# Side-chain replacements in a minibinder against rubrerythrin

The target was rubrerythrin from Thermodesulfobacteriota, a member of a family of non-heme iron proteins. The site was a largely helical surface, with a patch of leucine and alanine surrounded by charged side chains.

Target sequence: MDSREIFLEAIHYEKKVRDLYFSAVEKVDDKRGKALFQTLGDDEQSHIDFLEYSLEVLQSEGVIDVTKLNTPIPAREKIEEQIQTMSAEIPEKMLGDVKRLLDAALKLEIETSNYYKKASENAEGRIKEVLEKFLEIENRHIDIVQIELDHAQKSGHWFNFMEISMEVE

Starting binder, 69 residues: SLSLEEQIDLVFDRVFATFPPKAAVAFLAMPSEPYSKGLSPEEERALLAEYPELEEFKAEVEELKRQQQ

Predicted complex (target, then binder):
Amino acid sequence: MDSREIFLEAIHYEKKVRDLYFSAVEKVDDKRGKALFQTLGDDEQSHIDFLEYSLEVLQSEGVIDVTKLNTPIPAREKIEEQIQTMSAEIPEKMLGDVKRLLDAALKLEIETSNYYKKASENAEGRIKEVLEKFLEIENRHIDIVQIELDHAQKSGHWFNFMEISMEVE
Amino acid sequence: SLSLEEQIDLVFDRVFATFPPKAAVAFLAMPSEPYSKGLSPEEERALLAEYPELEEFKAEVEELKRQQQ
């Protein structure tokens, strides 16, 4: 698969996950849920923007600047000691929907991560470097979504990683 | 055997696997209260007009809930 095809397929996965998160923002009637899904959806949009930039660079036979790919999503190890912390209760009327949305998100993030892993194993040079960076970022998404889902399932509360990230600083 | 909630979750899994994310998220709002903010009748008609296959999934959830009684 050539580099253009690799990035076009990546955009397909990223758009599915982005669309899930942005739709969830509209459907969840709770400000913490809206903030969580908005933050994750914005990060997926930044991935799409970087991939489109990368396609333009490849068309002009340039060199992709991987330092332009960044994420506000923390690595699990930076928040490891706070994973048991609970934020506010998820409203009872939304709890079922929130659990279903988080479960769907987790499945899509795992699919996206598996795509990047497989694509990176078959890539070399700068293309491999880009794909490995995406794999690392998508694994952060998996970890965060899993933690949020676990809290929703076990206690009916948000973890709300954004509050924890601010406190850890 | 699966609980009612687990059986409904399997229906939603198939919906999320089959339809675009926007349609699947909209489908979450089609189950009756008290567990979700419902779609307006106009919103539901628009969704089912665009994705008529969702009617079968809606009927499946309703049947699962009826069997609980």

All structures and binding effects here were computed rather than measured, and they may be mistaken.

At the start, the binder's first helix set Asp9 and Phe12 against target Arg100, Asp13 against target Lys107, and Phe16 on target Leu20 and Ala104. Its second helix contributed Pro21, Val25 and Leu28. Each mutant was made from, and compared with, the best design so far, the incumbent.

## Phe12Trp/Pro21Ser

Taken together, Phe12Trp/Pro21Ser appeared roughly neutral for predicted binding. The tryptophan lay against target Arg100 as the phenylalanine had. The serine kept the proline's contacts with target Asp19 and Leu20 and hydrogen-bonded to the backbone of target Lys16. Much the same surface was covered, and the starting design stayed.

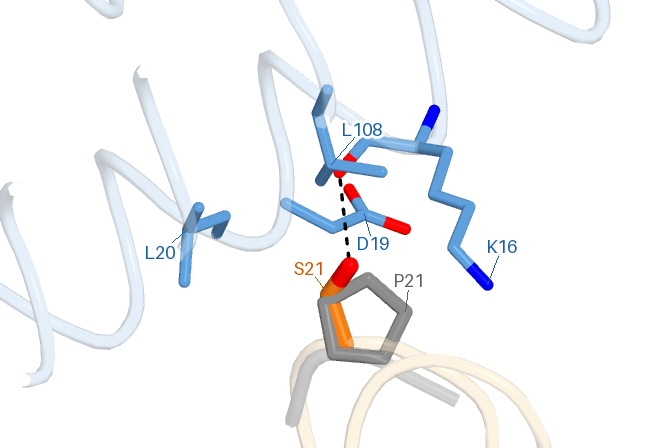
Pro21Ser beside target Lys16, Asp19 and Leu20, with the old side chain gray, the new one orange and target residues blue. These views use one predicted model apiece and draw its polar contacts as dashes; some don't hold up in repeat predictions, and the text doesn't count them.

## Glu33Ser/Ser36Gly

With Glu33Ser/Ser36Gly, the binder was predicted to grip far worse, and no reliable complex emerged. The contacts hardly explained this: in the binder's loop, Glu33 had no lasting partner and Ser36 only grazed target Asp97. Glycine may have made the loop too flexible.

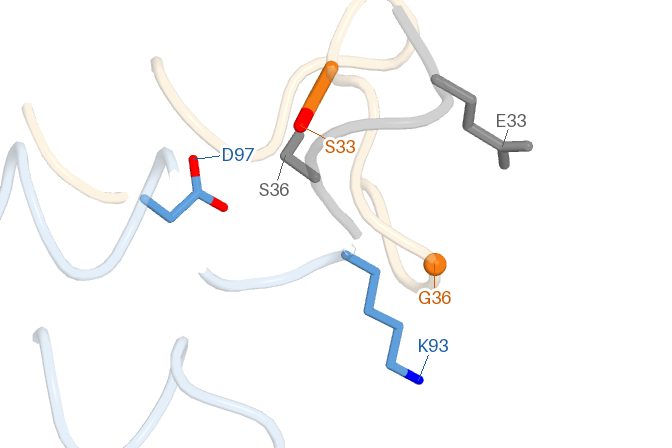
Glu33Ser/Ser36Gly overlaid on the earlier pose, near target Lys93 and Asp97.

## Val25Tyr

Val25Tyr, within the binding region, strongly disfavored modelled binding. The valine had nestled among target Ser23, Lys27 and Leu101, whereas the mutant found no convincing placement. A tyrosine ring was probably too large for that space.

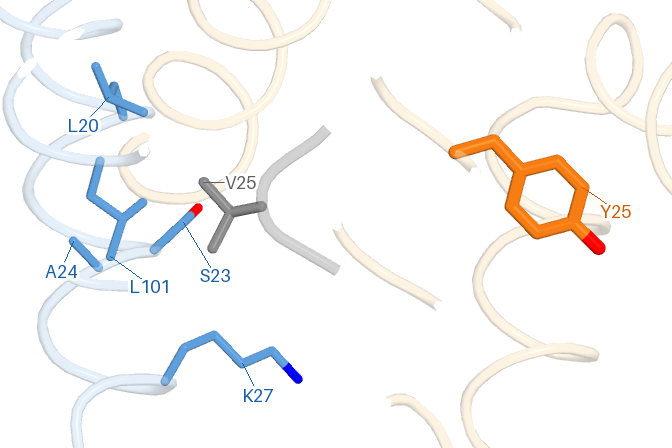
Val25Tyr superposed on the earlier pose, with target Ser23, Lys27 and Leu101.

## Glu5Gln/Ile8Asp

The binder was altered by Glu5Gln/Ile8Asp, and its predicted grip loosened greatly, leaving its position uncertain. Binder Glu5 had made no persistent contact, and Ile8 only brushed target Arg100. So little was at stake directly that I suspected the aspartate of disturbing the first helix's own packing.

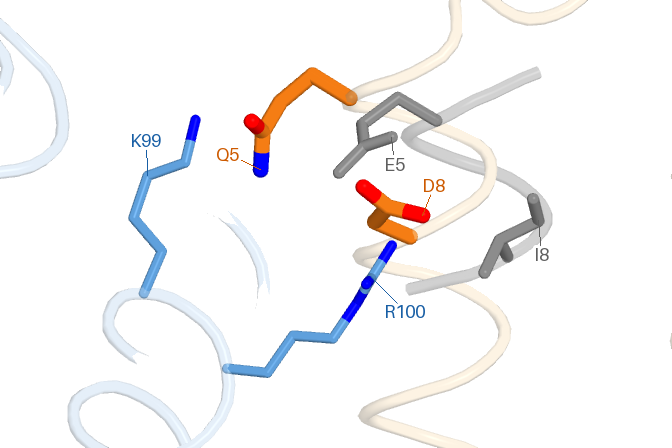
Glu5Gln/Ile8Asp overlaid on the earlier pose, beside target Lys99 and Arg100.

## Asp13Ala/Val25Ala

My reading of the prediction was that Asp13Ala/Val25Ala weakened binding severely. The alanines removed a salt bridge to target Lys107 and trimmed the side chain that had reached target Leu101. Either loss could explain why no dependable pose remained.

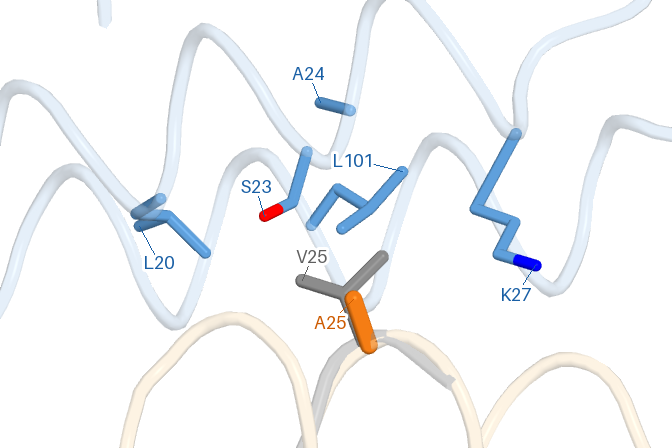
Val25Ala on the earlier pose, among target Ser23, Lys27 and Leu101.

## Leu28Lys/Tyr35Arg

When Leu28Lys/Tyr35Arg was applied, computed binding fell steeply and the complex became ill defined. Binder Leu28 had rested on target Arg100 and Leu101, while Tyr35 skimmed target Glu92, Lys93 and Met94. A lysine in a greasy contact beside an arginine was a plausible culprit, though it was not tested alone.

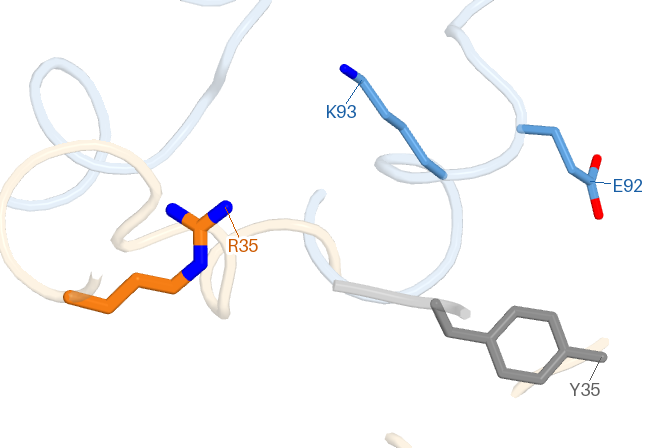
Tyr35Arg superposed on the earlier pose, near target Glu92 and Lys93.

## Asp13Glu

Taken on its own, Asp13Glu appeared to favor binding in the model. The aspartate had paired with target Lys107 while sitting near the like charge of target Asp103. Glutamate kept the salt bridge and also lay against the lysine, so its extra methylene probably gave a more comfortable reach. This mutant became the incumbent.

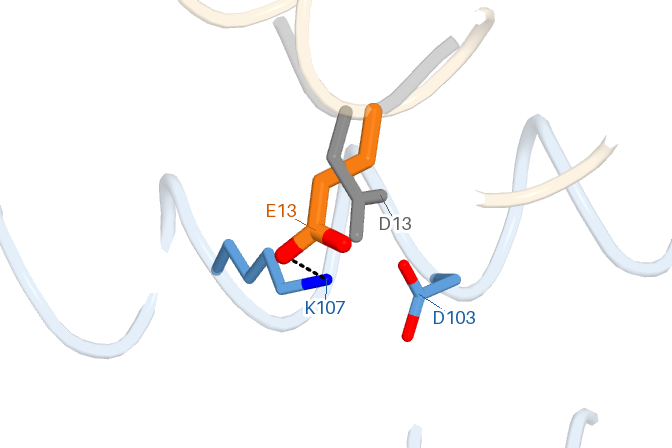
Asp13Glu with target Asp103 and Lys107.

## Leu28Arg

With Leu28Arg, the binder was expected to hold the target far less well, and it had no credible docking position. The leucine had touched target Lys27, Arg100 and Leu101. Its hydrocarbon suited the aliphatic stems of the two basic residues, whereas another positive charge would presumably be repelled.

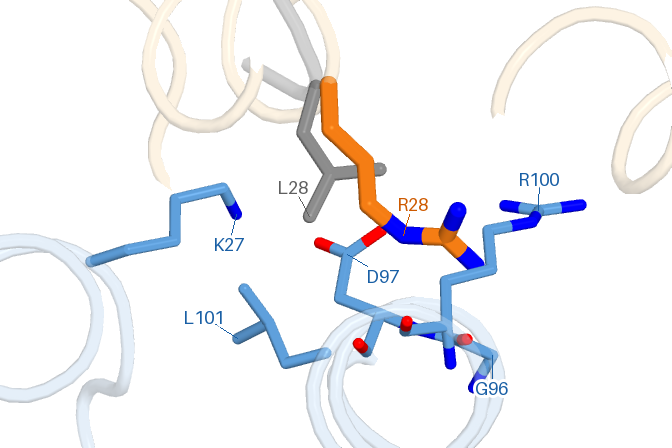
Leu28Arg overlaid on the earlier pose, with target Lys27, Arg100 and Leu101.

## Val25Leu/Tyr35Thr

Val25Leu/Tyr35Thr at the interface weighed heavily against predicted binding, and the pose was unresolved. Leucine may have crowded the valine's niche at target Ser23, Lys27 and Leu101, or threonine may have been too short to replace the tyrosine against target Lys93.

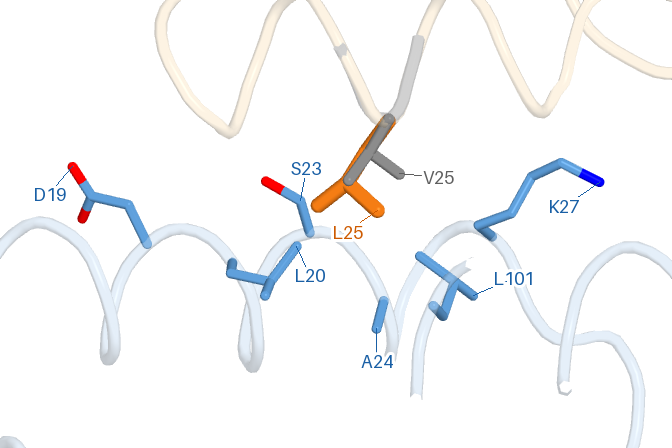
Val25Leu on the earlier pose, beside target Ser23, Lys27 and Leu101.

## Glu5Gln/Ala29Gln

The binder was altered by Glu5Gln/Ala29Gln, and its modelled grip stayed about as it was. In the incumbent, Glu5 formed a salt bridge with target Arg100, which glutamine reduced to a glancing touch. Binder Gln29 leaned on target Lys27 as the alanine had. Neither replacement was kept, but their tolerance cast suspicion on Ile8Asp in the earlier pair.

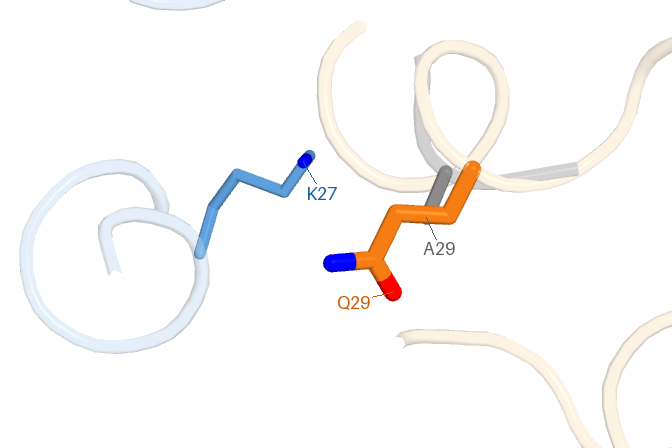
Ala29Gln next to target Lys27.

## Phe12Glu/Lys37Asn

My estimate from the model was that Phe12Glu/Lys37Asn weakened binding greatly, with no trustworthy complex left. Binder Lys37 had lacked a stable partner, while Phe12 had lain on target Arg100. Glutamate could in principle pair with that arginine, but a broad aromatic face probably mattered more here than opposite charge.

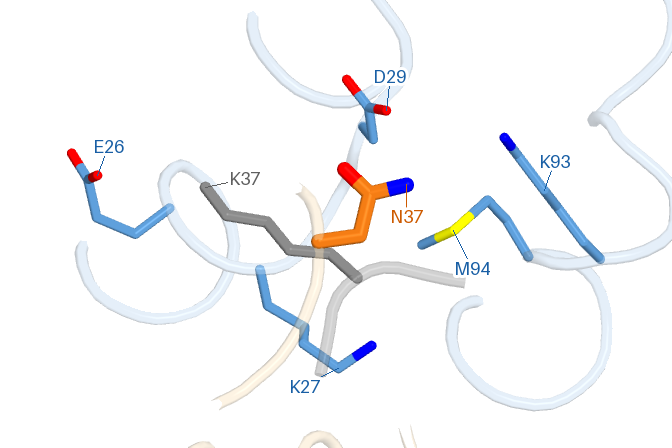
Lys37Asn superposed on the earlier pose, with target Glu26, Lys27 and Asp29.

## Ser36Met/Lys37Arg

Once Ser36Met/Lys37Arg was applied, predicted binding went up. Neither loop position had been steadily engaged in the incumbent. Now the methionine reached target Lys27, Val28 and Asp97. The arginine formed a salt bridge with target Glu26 and, despite their like charges, lay against target Lys27, with a hydrogen bond between their backbones.

Binder Tyr35 also gained a backbone hydrogen bond to target Asp29 and contact with target Met94. Recruiting the loop likely explained the gain, and both replacements were carried forward.

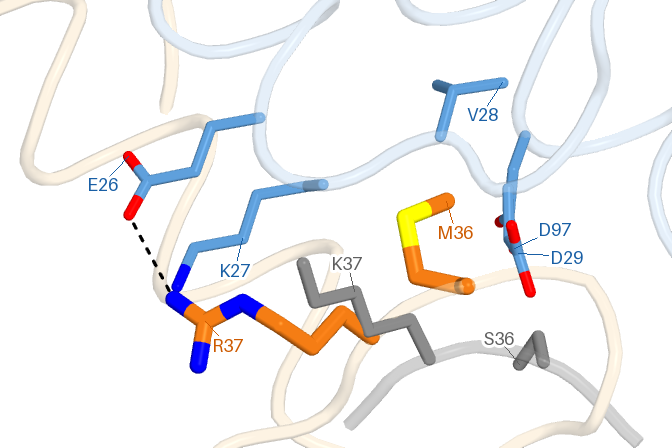
Ser36Met/Lys37Arg, with the old binder overlaid on the new pose, near target Glu26, Lys27, Val28 and Asp97.

## Tyr35Pro

By itself, Tyr35Pro appeared to favor computed binding strongly. The tyrosine's hydrogen bonds to target Asp97 and the target Lys93 backbone disappeared, but proline kept the backbone bond to target Asp29 and sat against target Pro91 and Met94.

Around it, binder Ser32 gained a hydrogen bond to target Asp97, Glu33 a salt bridge to target Lys93, and Met36 contact with target Met94. Proline restricts the backbone, and it may have held the whole loop in a better-fitting shape. This mutant became the incumbent.

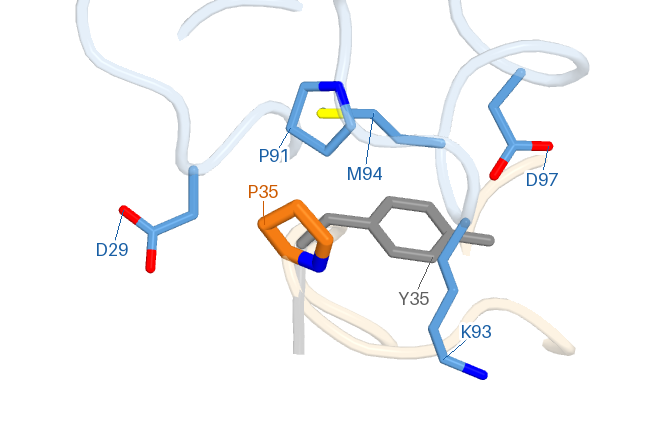
Tyr35Pro among target Asp29, Pro91, Lys93, Met94 and Asp97.

## Lys22Ser/Val25Ala

With Lys22Ser/Val25Ala, the predicted grip was far worse, and the binder could not be placed reliably. The lysine had only marginal contact with target Ser23, whereas the valine was seated against target Ser23, Lys27 and Leu101. Shrinking the valine seemed the likelier cause, although again it was not isolated.

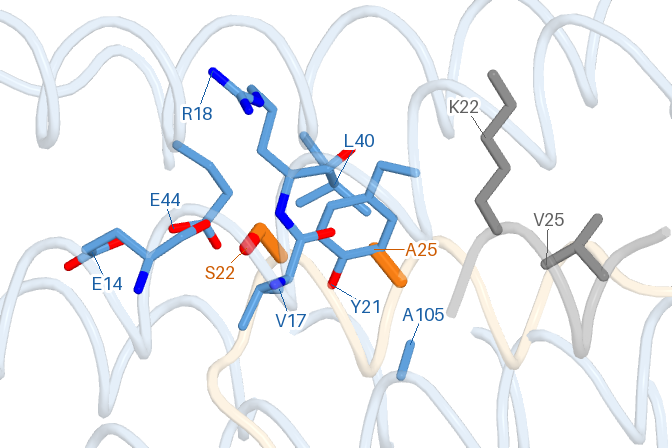
Lys22Ser/Val25Ala overlaid on the earlier pose, with target residues including Glu14, Val17, Arg18 and Tyr21.

## Leu28Phe

Leu28Phe, in the binder's second helix, strongly disfavored predicted binding. The ring still met target Asp97 and Leu101 but lost the leucine's contact with target Arg100. Hydrophobicity alone was apparently insufficient, and a flat ring may have fitted less well than a branched chain.

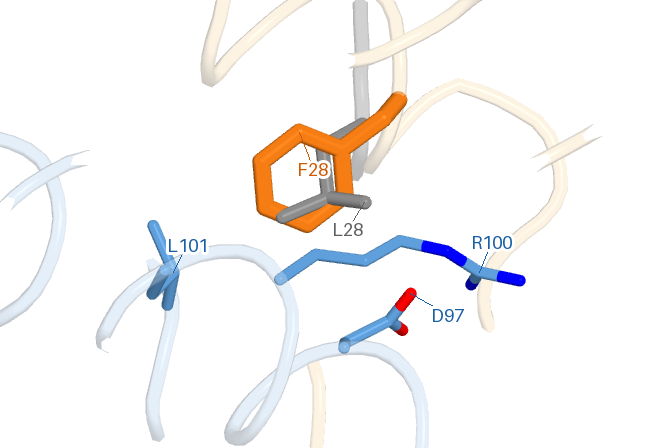
Leu28Phe with target Asp97, Arg100 and Leu101.

## Asp9Tyr/Phe12Trp

The binder was altered by Asp9Tyr/Phe12Trp, and its computed grip slackened sharply. Yet the tyrosine hydrogen-bonded to target Asp103 and Lys107, the tryptophan bonded to the backbone of target Arg100 and reached target Ala104, and binder Phe16 gained target Leu108.

Against that, the salt bridge from binder Asp9 to target Arg100 vanished, as did the packing of binder Glu13 against target Lys107. Since Phe12Trp had been tolerated in another pairing, I suspected the loss of the aspartate.

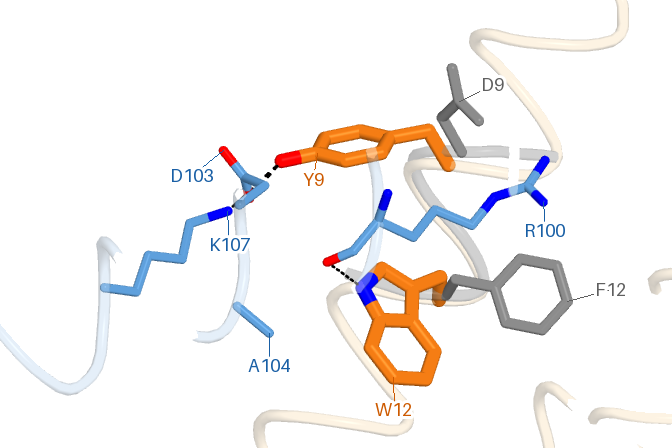
Asp9Tyr/Phe12Trp beside target Arg100, Asp103, Ala104 and Lys107.

## Pro35Glu/Arg37His

When Pro35Glu/Arg37His was introduced, expected binding dropped a long way. Both positions disengaged, giving up the backbone bonds to target Asp29 and Lys27 along with their side-chain contacts. Binder Ser32 and Glu33 lost their polar partners, and Met36 left target Lys27. The loop's contacts seemed to depend on one another.

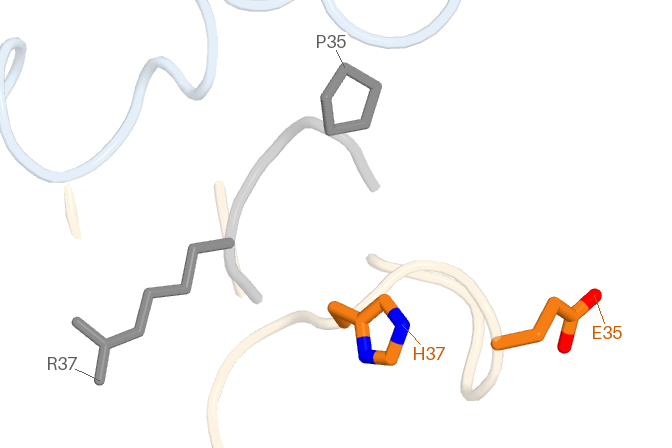
Pro35Glu/Arg37His, with the old binder superposed on the new pose and no target residue near enough to draw.

## Pro31Phe/Arg37Ser

Taken as a pair, Pro31Phe/Arg37Ser appeared to favor predicted binding, and both replacements were kept. Serine retained the backbone bond and packing with target Lys27, giving up the salt bridge to target Glu26 but removing a positive charge from beside the lysine.

Binder position 31 had no lasting target contact before or after, while Phe16 gained contact with target Leu101. Relief of repulsion or a small shift at the end of the second helix could have helped, but the contacts did not settle which.

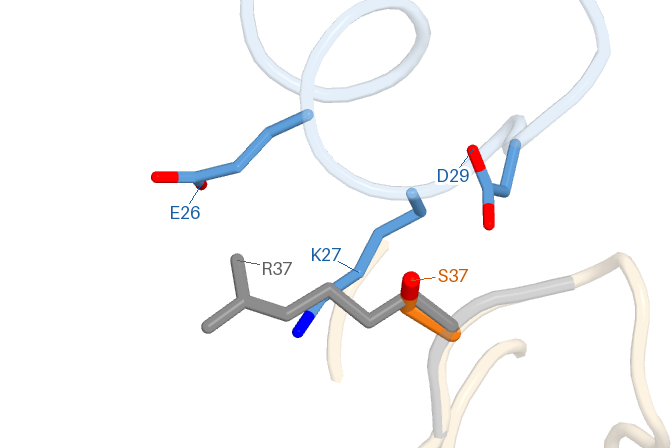
Arg37Ser near target Glu26, Lys27 and Asp29.

## The final design and what the target favors

The best design carried Asp13Glu/Pro31Phe/Tyr35Pro/Ser36Met/Lys37Ser. It was predicted to bind far better than the start, with a confidently modelled interface.

Final sequence: SLSLEEQIDLVFERVFATFPPKAAVAFLAMFSEPPMSGLSPEEERALLAEYPELEEFKAEVEELKRQQQ

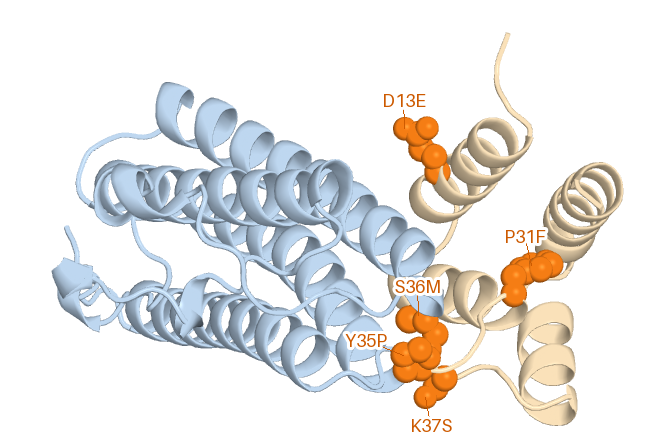
The whole final complex, with the target pale blue, the binder pale orange and side chains that differ from the start as orange spheres.

The predictions favored a closely fitted hydrophobic center, with binder Phe16, Val25 and Leu28 gathered around target Leu101. Valine suited position 25 and leucine position 28: every mutant that changed either fared far worse, though several carried a second replacement. Along the first helix, they favored an aromatic ring at 12 and an acid at 9 against target Arg100, and glutamate over aspartate at 13 for target Lys107.

In the binder's loop, they favored proline at 35 against target Pro91 and Met94, methionine at 36 against target Val28 and Met94, and serine at 37, which arrived together with Phe31. Backbone hydrogen bonds to target Lys27 and Asp29 fastened this segment, supported by binder Ser32 and Glu33.

The changes to avoid, by these predictions, were resizing Val25, putting positive charge or a ring at 28, and probably placing an acid at 8, 12 or 35. New hydrogen bonds were no guarantee of better predicted binding when they came at the cost of an existing salt bridge and close packing.